Side-chain replacements in a minibinder against histone deacetylase 6

The target is histone deacetylase 6; the sequence shown may be only one domain of it.

Target sequence: MAKCDHSEAVQPVPESGVNVSASCEDCGNMDENWVCLHCYKTLCGRFAKEHMLQHSSAAGHQVVLSAADLSTWCYGCDSYVDNDKTQAAKDSAHASKFGN

Starting binder: MFEEILKELEEILEKEGEDFAESVKKFKEFVEKNYKHLSYLYAVAKRLKKLLEAGEVEEAKQYIDNIIYLMTSYPFKIYFDNQ

Structure prediction before any mutation:
Amino acid sequence: MAKCDHSEAVQPVPESGVNVSASCEDCGNMDENWVCLHCYKTLCGRFAKEHMLQHSSAAGHQVVLSAADLSTWCYGCDSYVDNDKTQAAKDSAHASKFGN
Amino acid sequence: MFEEILKELEEILEKEGEDFAESVKKFKEFVEKNYKHLSYLYAVAKRLKKLLEAGEVEEAKQYIDNIIYLMTSYPFKIYFDNQ
């Protein structure tokens, strides 16, 4: 598995935790949303209106977490990633989605 | 569907008694926990289908590997962990 250097830019989980129930901040889409792991905005993915990709291109934020299945994707690596830098966000999102 | 069934059972049990109501409360909690895992699997199936329809076979393989990793690390452990 290739090392993801972009994960170094992942920011700490906000005190409020990762919100897995938010709609896309740009269009209100309810499905296929991702959470940016740099600024924690919620924006839709490529099977909706692709607002997260537009955000990644505009802001340079590369690593995102799926609110639906908790996968983490890196646009810079064009790959799913899983490492120590993404783990805290996954843990927070899992707790929000499944309870506790 | 399950939410509707549980609501109907709750309405019946409010007429029957507290000990039976406690048992149904526990069953409702069990179904809700399982429903969350079924909803997760449904979301996975939907995304996999969309990837395949878009012709993204190699990404779909990577996605399946990623989901298997997540499921072996989280779903059954966390569902049955004390909360």

No binding experiment informs what follows: structures and outcomes alike are computed, and every effect is a prediction.

1. The first variant makes two replacements in the starting design, which serves as the first running best: K36G and Y69E. The calculation disfavors the pair, a plain predicted loss, and the starting design stays in place. Binder Lys36, in the loop before helix 3, packs against target Phe98. Binder Tyr69, in helix 4, hydrogen-bonds to target Asp82 and rests against it. The variant cannot be placed reliably on the target, so the contacts of Gly36 and Glu69 cannot be read. One likely problem is charge, since Glu69 would bring a second acid towards Asp82, but the two replacements are not separated.

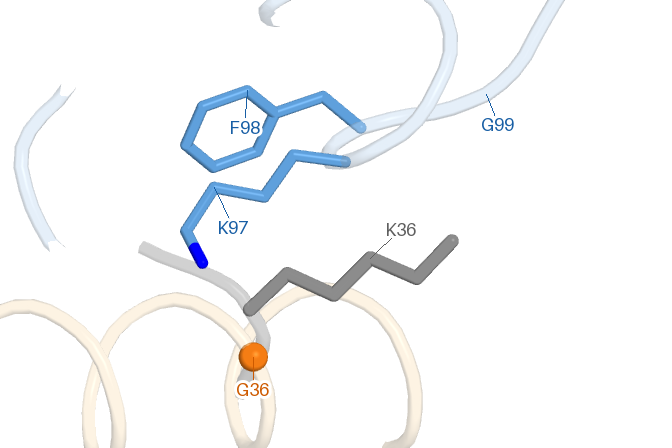
Close-up of K36G laid onto the earlier design's pose, with the old side chain in gray, the new one in orange and target residues Lys97, Phe98 and Gly99 in blue. The close-ups each come from a single predicted structure, whose polar contacts are dashed; the description keeps to bonds found in a majority of the models.

2. Here E8K is combined with Y69S. This variant is favored by the calculation, a plain predicted gain, and becomes the running best. Binder residue 8, in helix 1, has no steady contact with the target as either glutamate or lysine. Ser69 only grazes target Asp82, and the hydrogen bond made by Tyr69 is gone. Elsewhere, binder Glu59 gains a hydrogen bond to target Tyr80 and packs on it, and binder Phe76 reaches target Leu70. In exchange, binder Asn66 loses its hydrogen bond to Ser71, and Tyr74 loses the one to Asp91. Serine is at least uncharged beside Asp82, unlike glutamate, but the contacts do not show why the pair improves on the original.

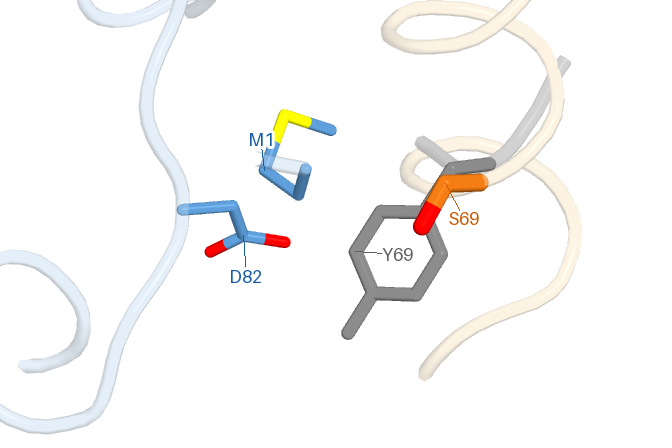
Close-up of Y69S with target residues Met1 and Asp82.

3. The next variant carries E56K and Q62T. The calculation sees no clear change, and the running best is kept. Binder Glu56, in the loop between helices 3 and 4, lightly touches target Arg46; Lys56 has no steady contact there. Thr62, in helix 4, still packs on target Tyr80, as Gln62 does. Further away, binder Arg47 exchanges its hydrogen bond to Tyr80 for a salt bridge with Glu32, and Tyr74 hydrogen-bonds to Gln87 and Asp91. Packing of Asn66 on Tyr80 and of Phe76 on Leu70 disappears. These gains and losses may roughly cancel.

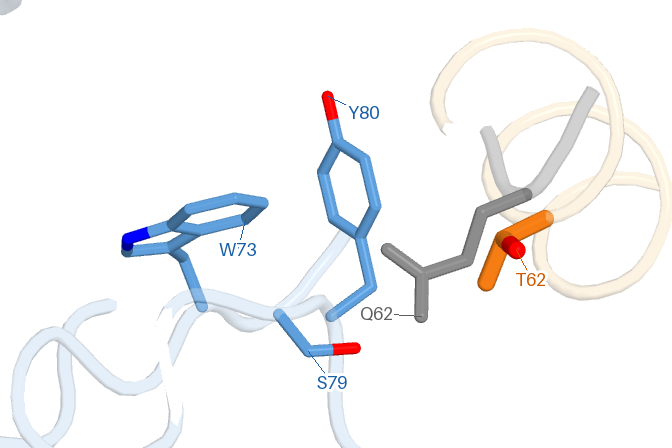
Close-up of Q62T with target residues Trp73, Ser79 and Tyr80.

4. H37D and L70I come next, on the running best from paragraph 2. A plain predicted gain results, and both replacements are carried forward. Binder His37, in the loop before helix 3, packs on target Phe98, whereas Asp37 only brushes it. In helix 4, Ile70 packs on target Leu70 just as the binder's own Leu70 did, probably because one greasy side chain replaces another. Binder Arg47 now forms a salt bridge with Glu32, and Tyr74 hydrogen-bonds to Gln87 and Asp91, while Asn66 leaves Tyr80 and Phe76 leaves Leu70. The same distant shifts accompany the neutral variant in paragraph 3, so they do not explain the gain.

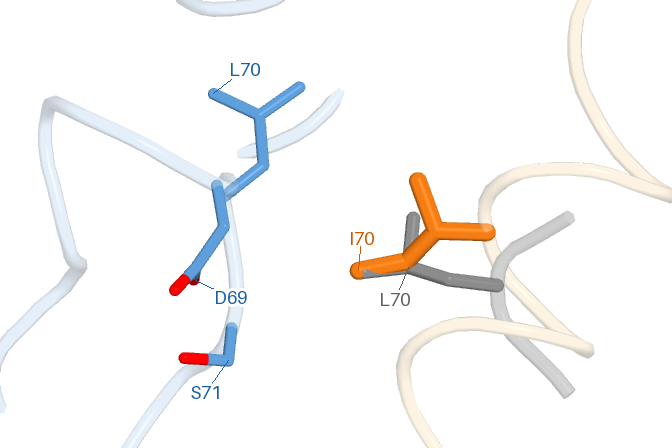
Close-up of L70I with target residues Asp69, Leu70 and Ser71.

5. Two neighbors in helix 4 change together: Q62W and Y63K. The predicted loss is large, and the running best stands. Binder Gln62 packs on target Tyr80 and its side chain hydrogen-bonds to that residue's backbone. Binder Tyr63 hydrogen-bonds to target Asp69 and packs on both Asp69 and Tyr80. With the replacements, no dependable placement emerges, so the new contacts are unknown. Lysine could in principle attract Asp69, but it has no aromatic ring to lay against Tyr80, which may matter more. The pairing leaves the share of each replacement open.

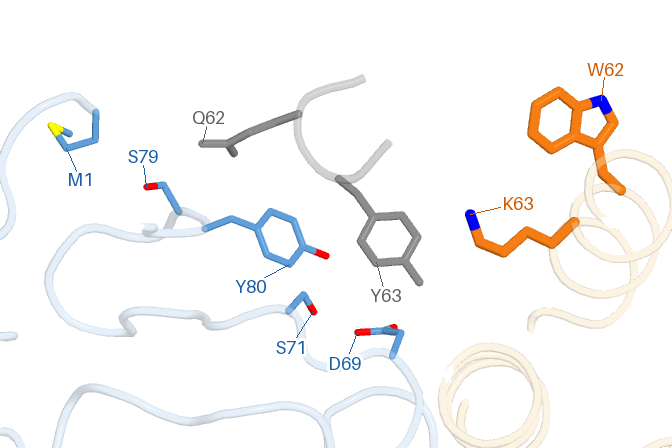
Close-up of Y63K and Q62W laid onto the earlier design's pose, with target residues Met1, Asp69, Ser71, Ser79 and Tyr80.

6. Three replacements enter at once: K49Y, L51I and S73E. The calculation favors this variant by a plain margin, and it becomes the running best. Binder residue 49, in helix 3, has no steady target contact before or after. Ile51, also in helix 3, packs on target Phe47 as Leu51 did. The visible change is at the end of helix 4, where Ser73 touches nothing but Glu73 hydrogen-bonds to target Gln87 and forms a salt bridge with Lys90. Glu73 also lies near the like-charged Asp91, and neighboring binder Tyr74 shifts its packing from Asp91 to Lys90. Attraction between Glu73 and Lys90 plausibly helps, though no variant tests it alone.

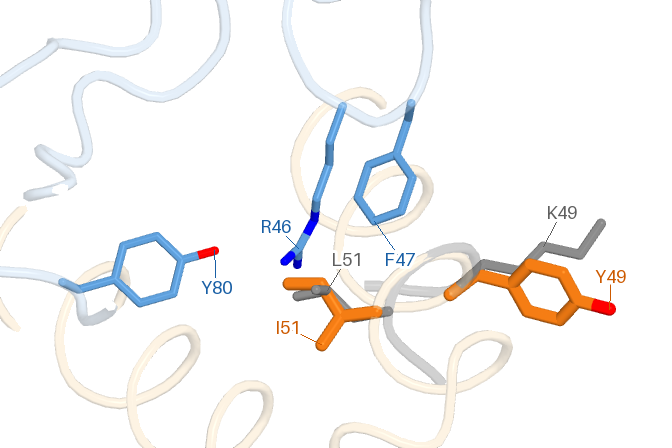
Close-up of L51I and K49Y with target residues Arg46, Phe47 and Tyr80.

7. T72I is made alone, near the end of helix 4. It brings a large predicted gain and is carried forward as the running best. Neither Thr72 nor Ile72 has a steady contact with the target. What changes is binder Tyr79, in helix 5, which now hydrogen-bonds to target His94 and packs on His94 and Phe98. Because the replacement stands alone, the gain belongs to it, but the effect must be indirect. Isoleucine is greasier than threonine and may steady the binder's own packing.

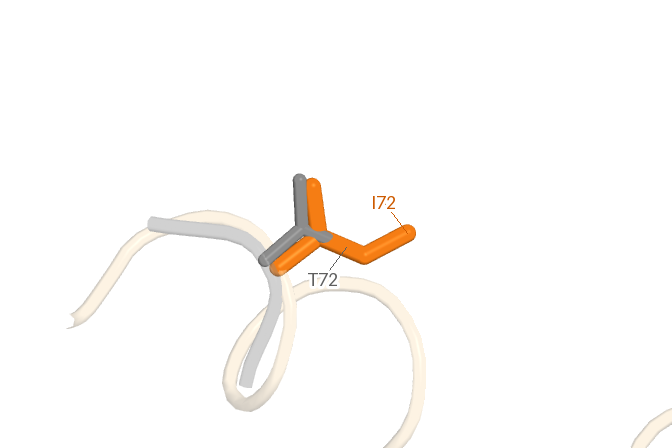
Close-up of T72I, where no target residue is close enough to be drawn.

8. This variant combines Y63I, I70D and D81E. It is strongly disfavored by the calculation, so the running best is unchanged. Binder Tyr63 supplies the hydrogen bond to target Asp69 and the packing on Asp69 and Tyr80, Ile70 covers target Leu70, and Asp81, in helix 5, has no steady target contact. The variant finds no trustworthy position on the target. Isoleucine at 63 offers neither an aromatic ring nor a polar group, which may account for part of the loss; the contribution of the other two replacements is unresolved.

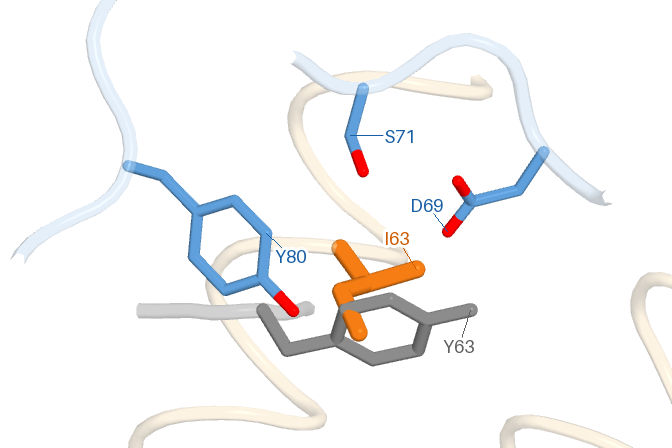
Close-up of Y63I with target residues Asp69, Ser71 and Tyr80.

9. L38I is a single replacement in the loop before helix 3. A plain predicted loss follows, and the running best remains. Binder residue 38 has no steady contact with the target in either form. The difference appears at binder Tyr79, which loses its hydrogen bonds to target His94 and Asn100. Leucine and isoleucine are equally greasy but differ in shape, so the binder's internal fit may be what suffers.

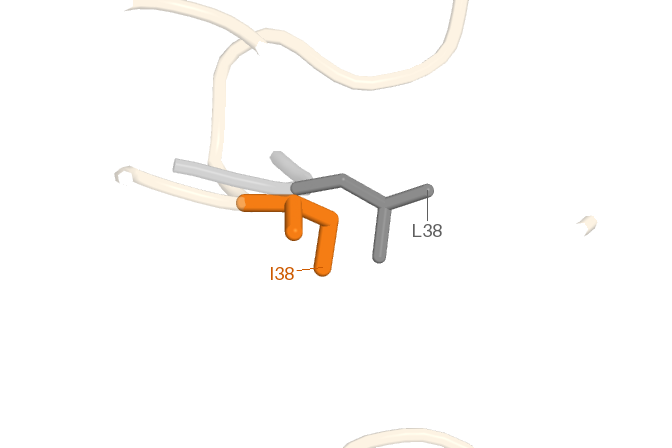
Close-up of L38I, where no target residue is close enough to be drawn.

10. M1S alters only the binder's first residue. The calculation disfavors it by a plain margin, and it is not kept. Neither Met1 nor Ser1 of the binder has a steady target contact, yet binder Tyr79 loses both its hydrogen bond to target His94 and its packing there. The contacts do not show how a change at the chain's start has this effect.

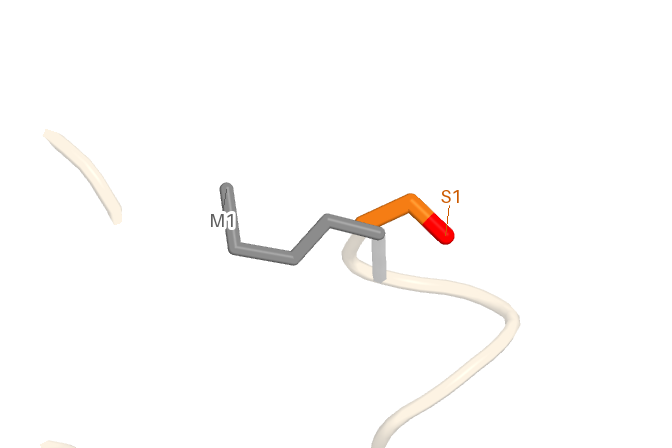
Close-up of M1S, where no target residue is close enough to be drawn.

11. E59W and Y74H are tried together. The outcome is a large predicted loss, and the running best holds. Binder Glu59, in helix 4, forms a salt bridge with target Arg46, packs on Trp73 and Tyr80, and hydrogen-bonds to Tyr80. Trp59 keeps the Tyr80 contacts and packs on Arg46 and Phe47, but carries no charge to pair with Arg46. Binder Tyr74, in the loop after helix 4, hydrogen-bonds to Gln87 and Asp91 and packs on Lys90 and His94; His74 merely skims Gln87. New salt bridges from binder Lys50 to Glu32 and from Glu56 to Arg46 do not make up for this. Packing of Arg47 on Trp34, Asn66 on Met1 and Ile70 on Leu70 is also lost.

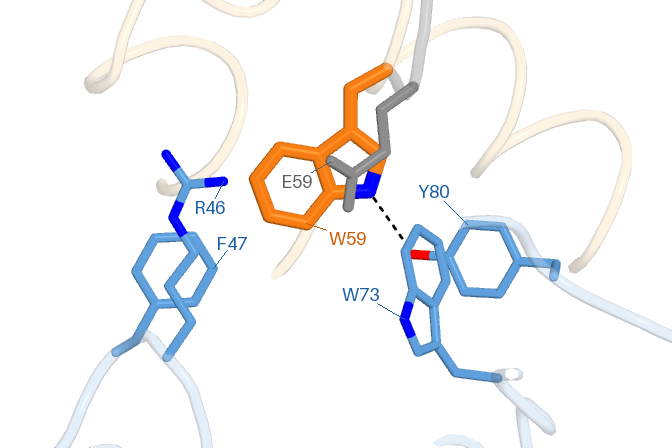
Close-up of E59W with target residues Arg46, Phe47, Trp73 and Tyr80.

12. E59A, Y63P and F76S form the next variant. Again the predicted loss is large, and nothing is carried forward. Binder Glu59 and Tyr63 hold the contacts with Arg46, Trp73, Tyr80 and Asp69 already described, and Phe76, in helix 5, packs on target Phe98. All three replacements are smaller, and the variant has no reliable modelled position. Less side chain to cover the target is a likely factor, but the three effects cannot be told apart.

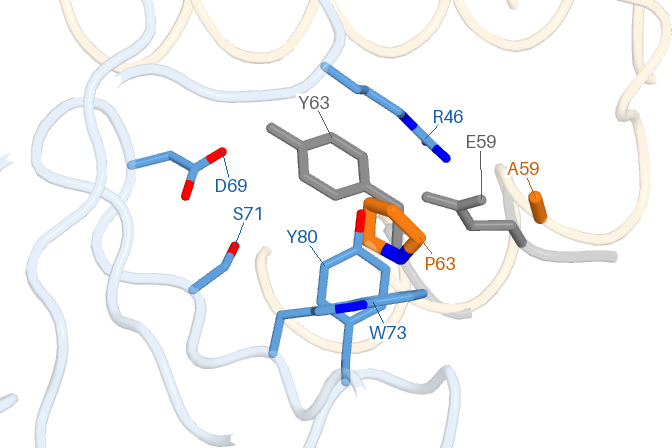
Close-up of Y63P and E59A laid onto the earlier design's pose, with target residues Arg46, Asp69, Ser71, Trp73 and Tyr80.

13. Y63I returns, now with I70R. This variant too is heavily disfavored by the calculation, and the running best stays. Tyr63 again gives up its aromatic and hydrogen-bonding contacts with target Asp69 and Tyr80, and the greasy contact of Ile70 with target Leu70 is replaced by a charged side chain. No dependable pose results. A charge facing Leu70 is probably a poor match, but Y63I is present here as in paragraph 8, so position 70 cannot be blamed by itself.

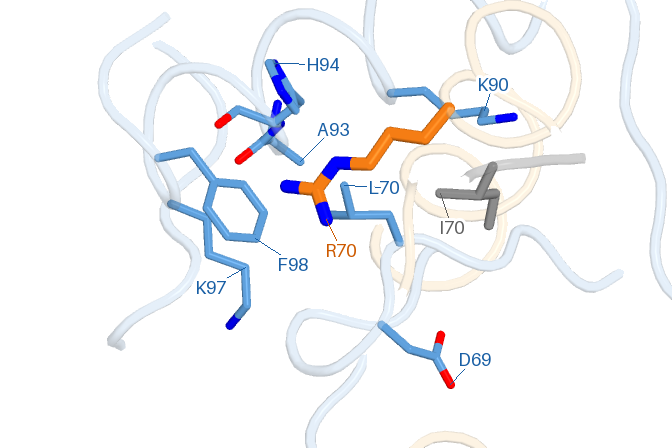
Close-up of I70R laid onto the earlier design's pose, with target residues Asp69, Leu70, Lys90, Ala93, His94, Lys97 and Phe98.

14. K50E, I51T and F76I are introduced together. A large predicted loss follows, and the running best is retained. In helix 3, Glu50 still packs on target Phe47 as Lys50 did, but Thr51 has only faint contact with Arg46 and Phe47 where Ile51 packed firmly on Phe47. Ile76 has no steady contact, so the packing of Phe76 on Phe98 vanishes. Also gone are the Glu59 hydrogen bond to Tyr80, the Glu73 salt bridge with Lys90 and the Tyr79 hydrogen bond to His94. Reduced greasy contact at 51 and 76 is a reasonable partial explanation.

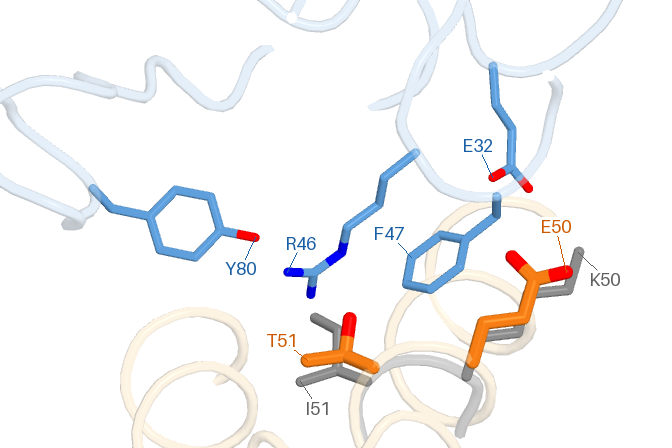
Close-up of I51T and K50E with target residues Glu32, Arg46, Phe47 and Tyr80.

15. K50R is paired with I70V. The calculation returns a large predicted loss, and the running best does not move. Locally, little seems wrong: Arg50 packs on target Phe47 and adds a salt bridge with Glu32, Val70 still packs on Leu70, and binder Asn66 gains packing on Ser71. The damage shows elsewhere, as Glu73 and Tyr74 both lose Lys90, and Tyr79 loses its hydrogen bond to His94. The contacts at the two altered positions do not explain the result.

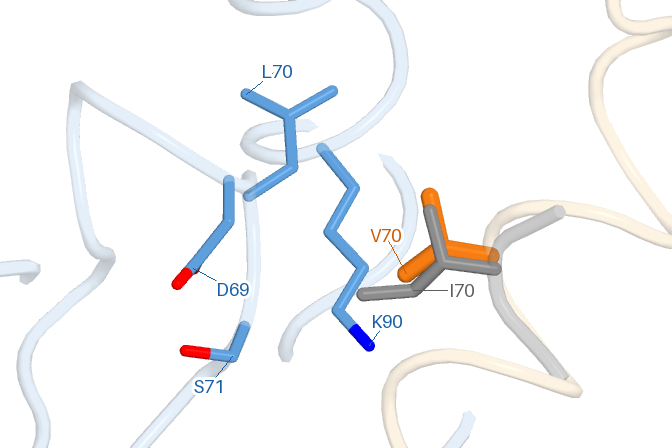
Close-up of I70V with target residues Asp69, Leu70, Ser71 and Lys90.

16. R47M and I51T both fall in helix 3. The predicted loss is large, and the variant is set aside. Binder Arg47 forms salt bridges with target Glu32 and Asp69, packs on Trp34 and hydrogen-bonds to Ser66, while Ile51 packs on Phe47. The modelled position of the variant is not trustworthy. Methionine has no charge with which to answer the two acids, a likely contributor, although I51T is altered at the same time.

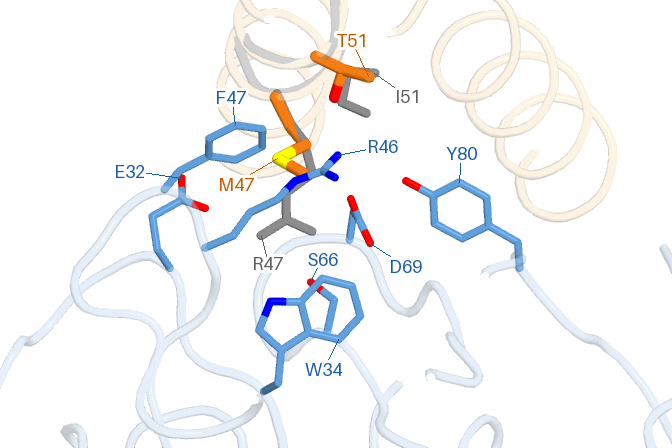
Close-up of R47M and I51T laid onto the earlier design's pose, with target residues Glu32, Trp34, Arg46, Phe47, Ser66, Asp69 and Tyr80.

17. F30D is a lone replacement in helix 2. It is strongly disfavored by the calculation, and the running best persists. Binder residue 30 has no steady target contact in either form, but Tyr79 loses its hydrogen bonds to target His94 and Asn100 and its packing on His94. Exchanging a large greasy ring for a charged acid may disturb the binder's own structure.

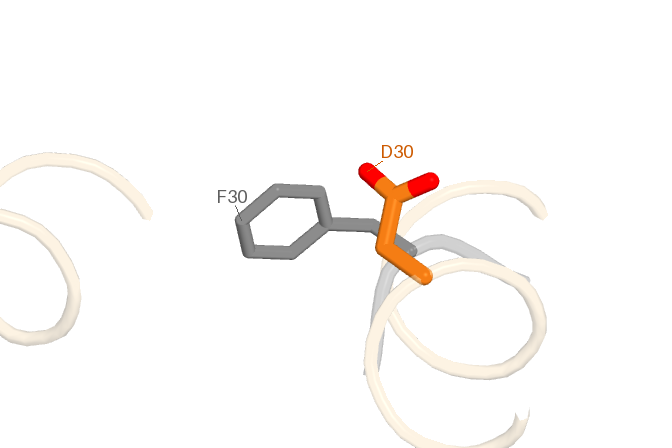
Close-up of F30D, where no target residue is close enough to be drawn.

18. K50M and E59Y make up this variant. It shows a plain predicted loss, and the running best is kept. Met50 packs on target Phe47 as Lys50 does. Tyr59 still packs on Trp73 and hydrogen-bonds to Asp78, but loses the contacts with Arg46 and Tyr80. Binder Glu56 takes up a salt bridge with Arg46 and Gln62 packs on Tyr80, while Tyr79 loses its hydrogen bond to His94. The uncharged Tyr59 cannot replace the ionic pairing of Glu59, which may be part of the cost.

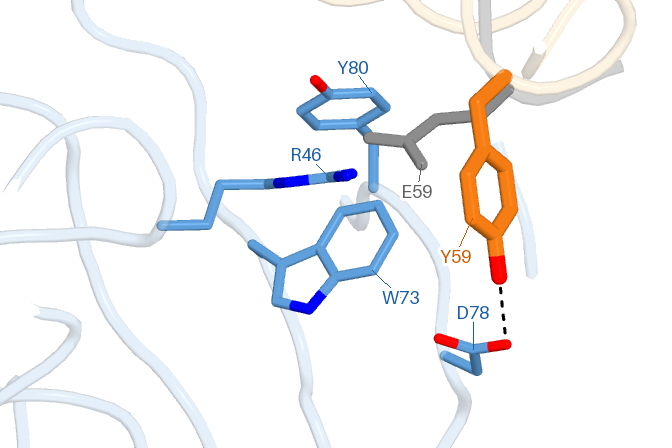
Close-up of E59Y with target residues Arg46, Trp73, Asp78 and Tyr80.

The best design overall is the variant of paragraph 7, which combines E8K, H37D, K49Y, L51I, Y69S, L70I, T72I and S73E. Its predicted gain over the starting design is large, and its modelled interface is confident. Whether it binds in reality is unknown.

Final binder: MFEEILKKLEEILEKEGEDFAESVKKFKEFVEKNYKDLSYLYAVAKRLYKILEAGEVEEAKQYIDNIISIMIEYPFKIYFDNQ

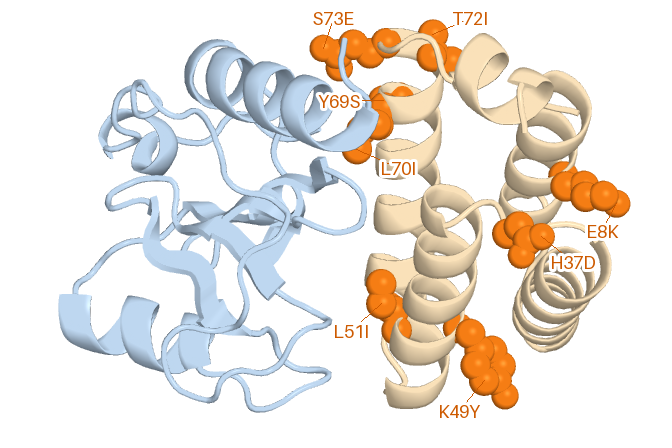
The whole final complex, with the target in pale blue, the binder in pale orange and the side chains that differ from the start shown as orange spheres.

What this target wants from a binder, as far as the predictions go, is a mixed surface of charged, aromatic and greasy side chains. In helix 4, they favor an acid at 59 to pair with target Arg46; tryptophan, alanine and tyrosine there all belong to losing variants. Tyrosine at 63 suits Asp69 and Tyr80, and lysine, isoleucine and proline all accompany large losses. Position 70 calls for a greasy residue against Leu70: leucine and isoleucine serve, aspartate and arginine appear only in failing combinations, and the valine result is unclear. Glutamate at 73 appears useful against Lys90.

In helix 3, arginine at 47 answers Glu32 and Asp69, and leucine or isoleucine at 51 covers Phe47, where threonine twice accompanies a loss. Lysine at 50 is best left alone, though its replacements were never tested singly. Tyrosine at 74 and phenylalanine at 76 also look worth keeping, with the same reservation. Positions 62 and 69 seem more tolerant, since threonine at 62 and serine at 69 occur in variants that are not penalized, but glutamate at 69, near Asp82, is better avoided.

The clearest single-replacement evidence comes from residues that do not touch the target. Isoleucine at 72 is favored, while changes to Met1, Phe30 and Leu38 are disfavored, and each shifts the contacts of binder Tyr79 with His94. The predictions therefore favor protecting the binder's own packing as carefully as the side chains that face the target.